Engineer: A helical tyrosine on Ycf40, from Isochrysidaceae, meets both chains of this antibody Fv.

The target is: MEENIIFVNGSPYEYIKPFSAQDLLLYLGFNTDVILVDYNGSILQKEEWPTILLQNQDRIEIITLAGGG

The starting design is: VH: QVQLVQSGAEVKKPGSSVKVSCKASGGYSSIDGYPISWVRQAPGQGLEWMGGIVASFDITNYAQKFQGRVTITADESTSTAYMELSSLRSEDTAVYYCAREIIPVPGNVWGQGTTVTVSS VL: DIQMTQSPSSVSTSVGDRVTITCRASQDIDDRLAWYQQKPGKAPKLLIYDADSLMSGVPSRFSGSGSGTDFTLTISTLQPEDFATYYCQQEDFWRATFGGGTKVDIK

The predicted pose of the binder on its target:
Amino acid sequence: MEENIIFVNGSPYEYIKPFSAQDLLLYLGFNTDVILVDYNGSILQKEEWPTILLQNQDRIEIITLAGGG
Amino acid sequence: QVQLVQSGAEVKKPGSSVKVSCKASGGYSSIDGYPISWVRQAPGQGLEWMGGIVASFDITNYAQKFQGRVTITADESTSTAYMELSSLRSEDTAVYYCAREIIPVPGNVWGQGTTVTVSS
Amino acid sequence: DIQMTQSPSSVSTSVGDRVTITCRASQDIDDRLAWYQQKPGKAPKLLIYDADSLMSGVPSRFSGSGSGTDFTLTISTLQPEDFATYYCQQEDFWRATFGGGTKVDIK
């Protein structure tokens, strides 16, 4: 674990401090009513988004229900 | 260390378009996983966010002022982002910057700037 | 879009002085605010993110504070290299508006 990196939709992102799945969605401006969040292979319930802090090497997939993600 | 290198200065006539490129190299140089913002600065004026792109999500956001005149795109295979501004006017004379963001932190890496001069 | 109102627009000051710059957001942005320093002919340099977190290599005389809508950048003991223009910016990618800037000049 040499760097602070997460994978978002397969792409590596460097981060400076821990943030939640919800923080990521708010930063990017997603419409949270039409997305699913897959955290390390498990679909998160919406209530979990603000409480799950992303860790080094975590994999998160943001899936748009209307766009076929 | 990632670097952003922008295309060279341009002199344009009113009514034309300009397309500025921003190529990432070094470090994590792929742009598809990083937000890229475009910011301009007219002579003697402040910084003005124009919009940006997150290529891996097909997300493009534009400031309301530029909606309809600006188009931001990316070519992931060359790690290059583009900003095209159409229907140029003299008040579009500015230095145009690209900046890479680290989620959730805004631009910590900036291109060198591209001067665009719009004159008849 | 979100409005970022920065004040003062300029300040004339001396080396050694304490300088305070404010930024007000038109909506609650929690702590998602950044501060930049820009010198003539150069790209902006990020100083502070998340309202109060210093970027690596930024001198400790720079500090940030605030949350919600009201934010402050403070330079505790101004140095000659600190004469520059300072900008705040809202961090969210979809509304990353800058404040109007504060020029810090030698008196």

Analyst: That tyrosine is Y27. Binder residues carry HC or LC for heavy or light chain, target residues carry no prefix, and numbering is sequential along each chain. Every structure and outcome here is computed, with no measured affinity behind it. Each candidate builds on the best design so far, the template.

Engineer: What about HC Y28R + HC I103V + LC Y49N? HC Y28 hydrogen-bonds to E3 and touches I5 and E14. HC I103 sits against Y13, F19, L24 and Y27, and LC Y49 against I16.

Analyst: Computed binding holds level, so the template stays. The swapped positions lose E3, I5, L24 and I16, while HC P35 and HC V54 pick up L28, perhaps compensating.

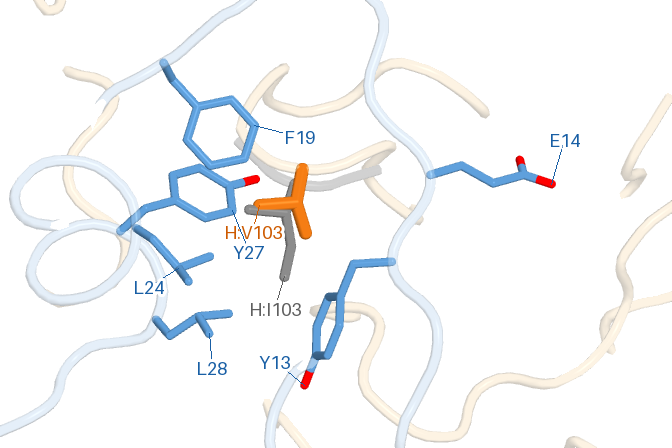
HC I103V amid Y13, F19, L24 and Y27, with the old side chain gray, the new one orange and target residues blue. Each close-up shows one of several predicted models, with close polar atoms joined by dashes; the description keeps to bonds found in a majority of the models.

Engineer: And HC I102F + HC I103F, in CDR-H3? HC I102 rests on E14 and Y15, its neighbor on that hydrophobic cluster.

Analyst: The calculation has no real preference. HC F103 adds D23 and a backbone hydrogen bond to Y13, but HC F102 loses Y15, so the changes may cancel.

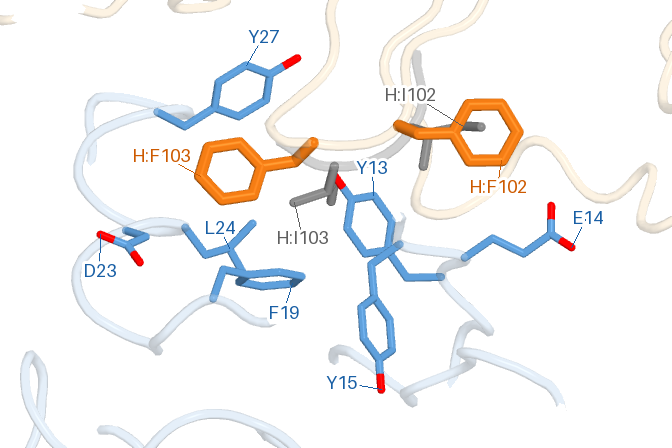
HC I102F + HC I103F with Y13, E14, Y15, F19 and Y27.

Engineer: In CDR-L2, LC D50 forms a salt bridge with K17 and LC M55 grazes I16. What does LC D50E + LC M55F do?

Analyst: It ties with the template in silico. Glutamate keeps the charge and the bridge, and phenylalanine stays at the fringe of I16, which probably explains the tie.

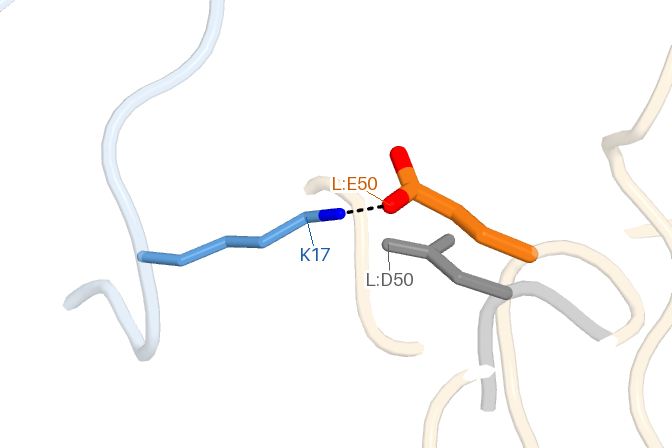
LC D50E beside K17.

Engineer: How about HC Y34H + LC M55L? HC Y34 only skims P12, Y13 and E14, as LC M55 does I16.

Analyst: Predicted binding is about the same. Histidine meets Y13 and hydrogen-bonds to the E14 backbone, while leucine remains peripheral. LC F93 loses its packing against Y27, possibly offsetting the gain.

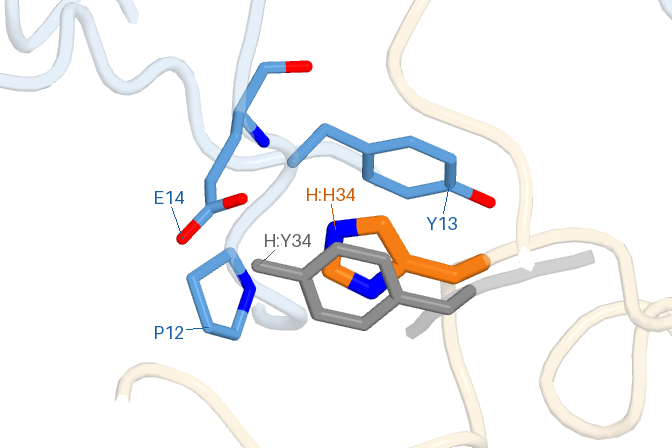
HC Y34H near P12, Y13 and E14.

Engineer: LC F93, in CDR-L3, leans on Y27, and their backbones hydrogen-bond. What happens with LC F93Y?

Analyst: It is comparable by the score, and the starting design remains the template. Tyrosine lies against L26 instead, and several HC contacts shift, apparently an even trade.

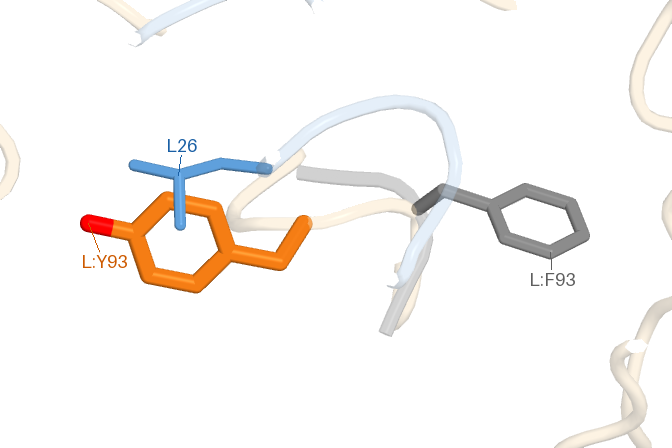
LC F93Y near L26, with the old binder overlaid on the new pose.

Engineer: Take HC I103L + LC F93G + LC W94N. The first two positions touch Y27, while LC W94 covers L28 and G29 and hydrogen-bonds to the L26 backbone.

Analyst: This candidate is predicted to boost binding and becomes the template. HC L103 contacts F19, Y27 and L28 and pairs backbones with I16. LC G93 pairs backbones with L26, and LC N94 hardly reaches G29. Removing two bulky rings may let the loops settle differently, but no single swap can take the credit.

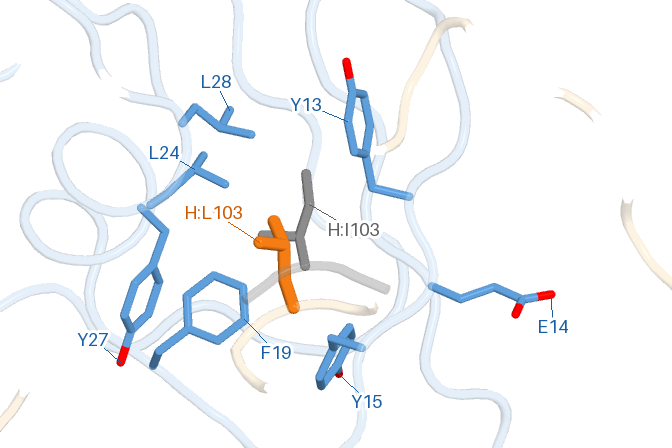
HC I103L among Y13, F19, L24, Y27 and L28.

Engineer: What of HC I59Y + LC D50V? HC I59 lies against F30, and LC D50 now hydrogen-bonds to Y27.

Analyst: Computed binding goes down. No reliable pose emerges, so contacts cannot explain it. Crowding near F30 and losing the acidic group are both possibilities.

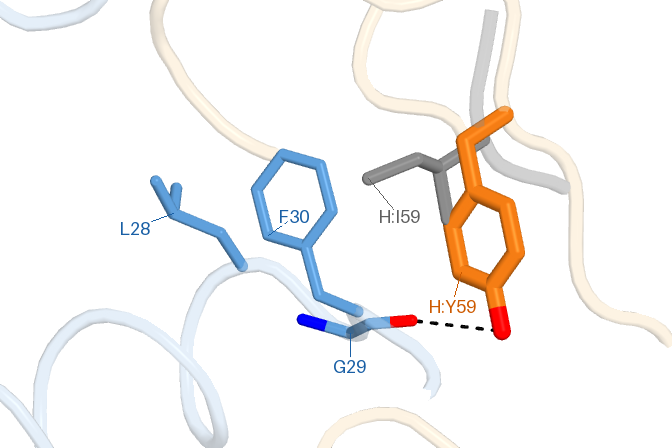
HC I59Y with L28, G29 and F30.

Engineer: And HC Y34G + HC F57M + HC P104T? HC Y34 brushes Y13 and E14, HC F57 covers V8, N9, Y13 and F30, and HC P104 meets K17, F19 and Y27.

Analyst: That underperforms in silico. Methionine trades N9 for L28, threonine loses K17, and HC L103 gives up its backbone bond to I16. Adding glycine and removing proline may also loosen the loops.

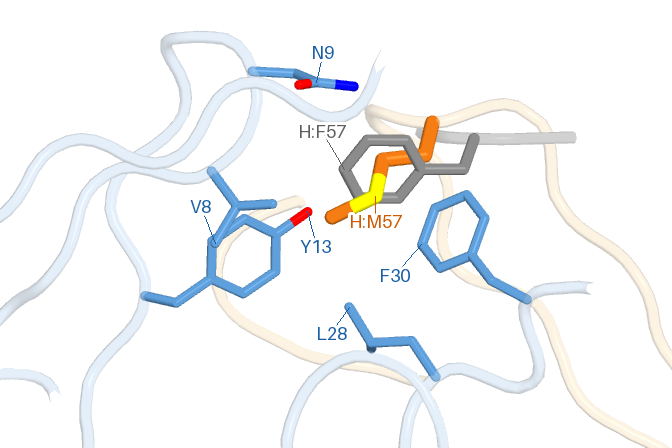
HC F57M facing V8, N9, Y13, L28 and F30.

Engineer: HC S56, in CDR-H2, hydrogen-bonds to Y13. How does HC S56Q fare?

Analyst: It is favored by the calculation and joins the template. Glutamine keeps the Y13 bond and adds others to S11 and the V8 backbone. Its longer amide side chain likely reaches partners that serine cannot.

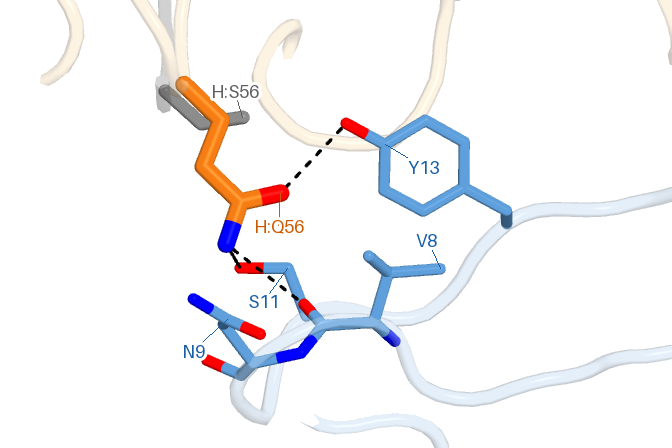
HC S56Q alongside V8, N9, S11 and Y13.

Engineer: Consider HC P35A + HC F57N + HC V105I. HC P35 just reaches Y27 and L28, HC F57 rests on V8, N9 and F30, and HC V105 on I16.

Analyst: Computed binding drops sharply, and the pose is too uncertain to interpret. A small polar asparagine plausibly suits V8 and F30 poorly, though the other swaps may contribute.

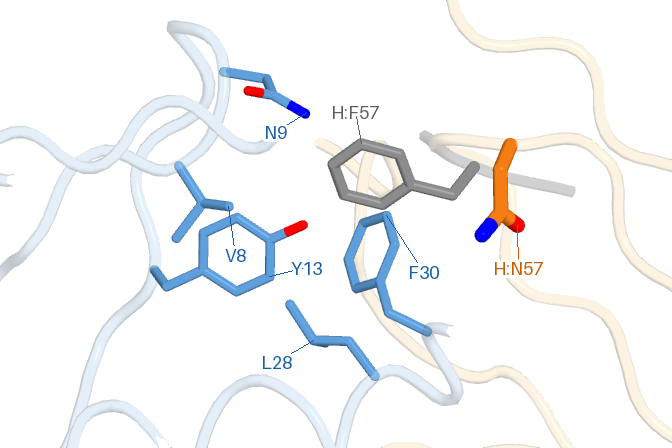
HC F57N with V8, N9, Y13, L28 and F30.

Engineer: What about HC V54Q + LC D50P? HC V54 touches L28, and LC D50 bridges to K17 in this template.

Analyst: The pair is inferior by the score. Glutamine retains L28 and hydrogen-bonds to Y13, but proline finds no lasting contact. The lost salt bridge, or a polar group beside L28, may outweigh the new bond.

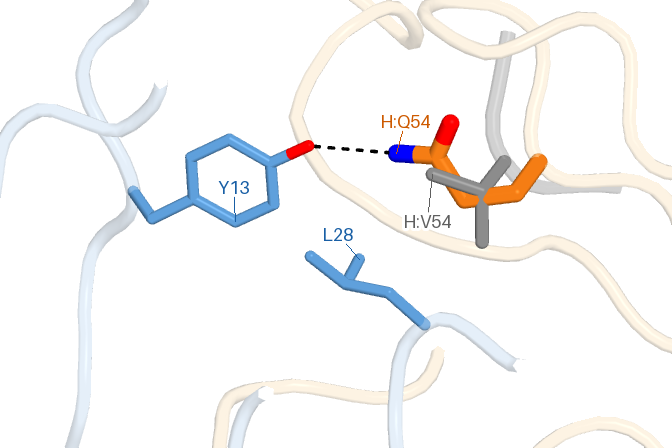
HC V54Q near Y13 and L28.

Engineer: And HC P35I + HC P104F? HC P35 sits at the edge of Y27 and L28, and HC P104 now touches K17.

Analyst: This outperforms the template by a wide margin in silico and replaces it. HC I35 presses against Y27, while HC F104 spreads over F19, D23 and Y27, its backbone hydrogen-bonding to Y27. HC L103 also gains I6 and L24. Together, the larger hydrophobic side chains probably fill space around Y27 that the prolines leave open.

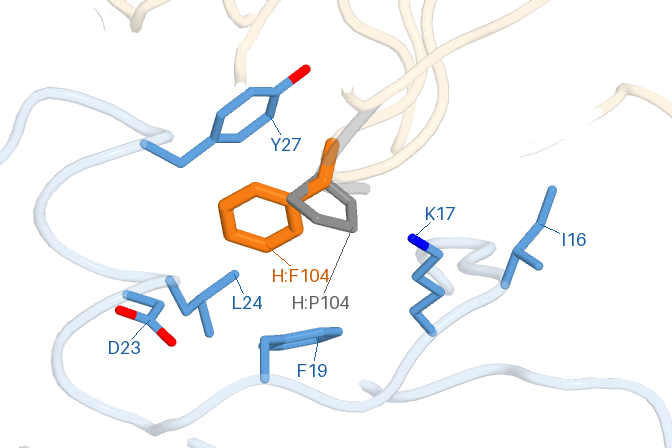
HC P104F beside K17, F19, D23 and Y27.

Engineer: How does HC Y28W + HC V54I compare? HC Y28 now lies on I5 and P12, and HC V54 on L28.

Analyst: It is disfavored by the calculation. Both positions keep their partners, but HC I59 loses G29, and LC Y49 and LC S53 lose K17. The added bulk may nudge the binder out of place.

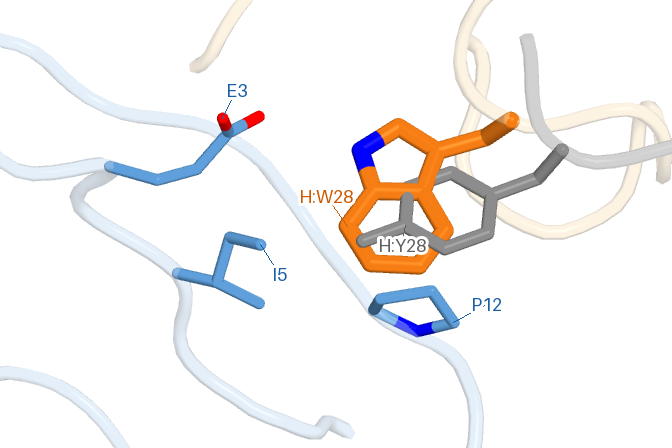
HC Y28W near E3, I5 and P12.

Engineer: Suppose it is HC G33K + HC V54I. HC G33 skirts S11, P12 and Y13, with HC V54 still on L28.

Analyst: That is predicted to diminish binding greatly. Lysine meets P12 and isoleucine keeps L28, but HC I59 comes away from G29 and F30. There may be little room for lysine, although its effect is not isolated.

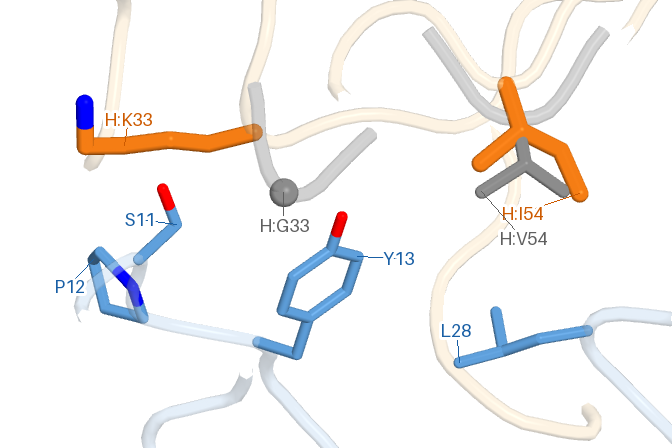
HC G33K + HC V54I with S11, P12, Y13 and L28.

Engineer: HC Q56 hydrogen-bonds to S11, Y13 and the backbones of V8 and N9. What does HC Q56F give?

Analyst: It underperforms in silico. The ring rests against N9 but cannot supply those hydrogen bonds, which suggests that polarity matters here as well as reach.

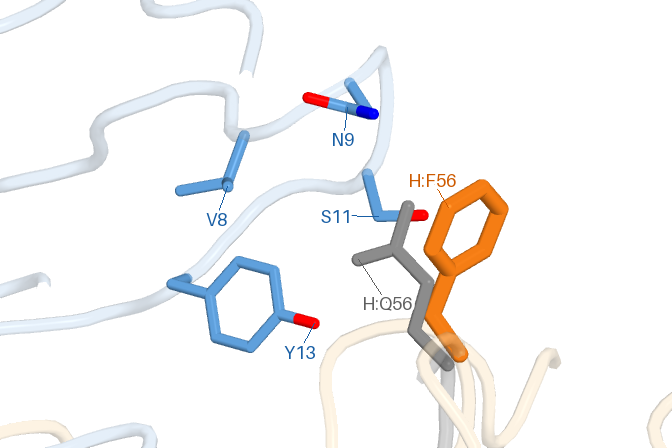
HC Q56F alongside V8, N9, S11 and Y13.

Engineer: And HC I102Y? The isoleucine runs along E14, Y15 and I16, and its backbone hydrogen-bonds to Y27.

Analyst: It is far inferior by the score. Tyrosine loses Y15 and the Y27 bond, while LC Y49 and LC S53 release K17. The earlier phenylalanine also loses Y15, so rings may fit poorly here, though that candidate holds level with a second swap and a different template.

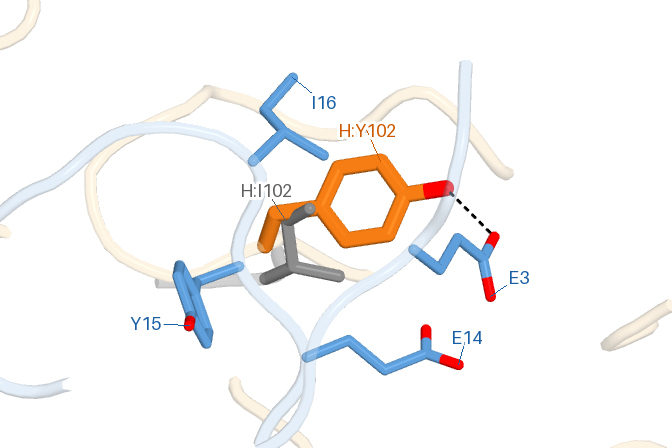
HC I102Y with E3, E14, Y15 and I16.

Engineer: What about HC E101D + LC M55Q? HC E101 hydrogen-bonds to Y27, and LC M55 only brushes I16.

Analyst: Computed binding goes up, and both swaps are kept. The new side chains make only faint contact, but LC E91 now touches and hydrogen-bonds to Y27, and LC N94 bonds to the L26 backbone. The shorter aspartate may make room for LC E91, though the glutamine could also contribute.

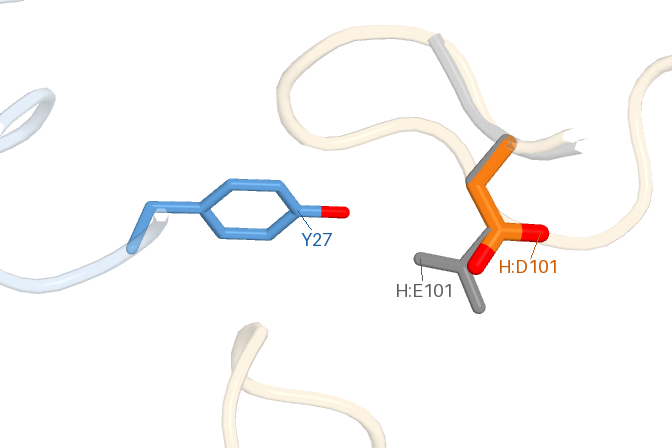
HC E101D beside Y27.

Engineer: Which design is best overall?

Analyst: That one, which far outperforms the start in silico and has a confidently predicted interface. It carries HC P35I + HC S56Q + HC E101D + HC I103L + HC P104F + LC M55Q + LC F93G + LC W94N.

Its sequence is: VH: QVQLVQSGAEVKKPGSSVKVSCKASGGYSSIDGYIISWVRQAPGQGLEWMGGIVAQFDITNYAQKFQGRVTITADESTSTAYMELSSLRSEDTAVYYCARDILFVPGNVWGQGTTVTVSS VL: DIQMTQSPSSVSTSVGDRVTITCRASQDIDDRLAWYQQKPGKAPKLLIYDADSLQSGVPSRFSGSGSGTDFTLTISTLQPEDFATYYCQQEDGNRATFGGGTKVDIK

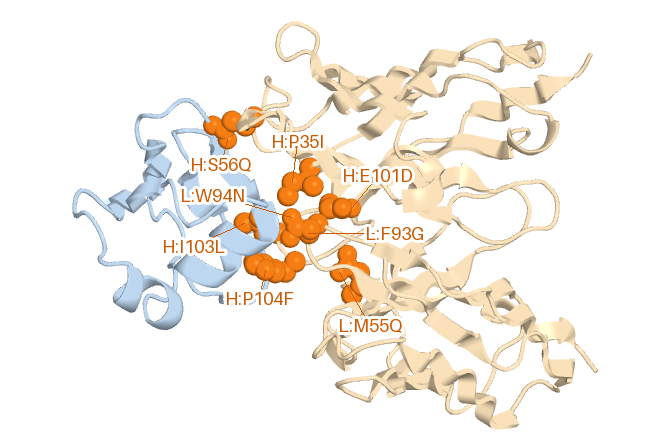
The final complex, with the target pale blue, the binder pale orange and side chains that differ from the start as orange spheres.

Engineer: So what does this target want from a binder?

Analyst: The predictions favor surrounding Y27 with hydrophobic side chains, namely HC I35, HC L103 and HC F104, the latter two also covering F19. LC E91 supplies a polar partner for Y27, alongside small residues at LC 93 and LC 94. They also favor aliphatic HC I102 along E14 to I16, and a long amide at HC 56 to bond with V8, N9, S11 and Y13. The best design retains HC V54, HC F57 and HC I59 over the patch around L28 and F30, plus salt bridges from HC R100 to E14 and LC D50 to K17.

The clearest things to avoid are phenylalanine at HC 56 and tyrosine at HC 102. Candidates that remove the acid at LC 50, replace HC F57, or enlarge HC G33 or HC V54 are also disfavored, though that evidence comes only from combined swaps.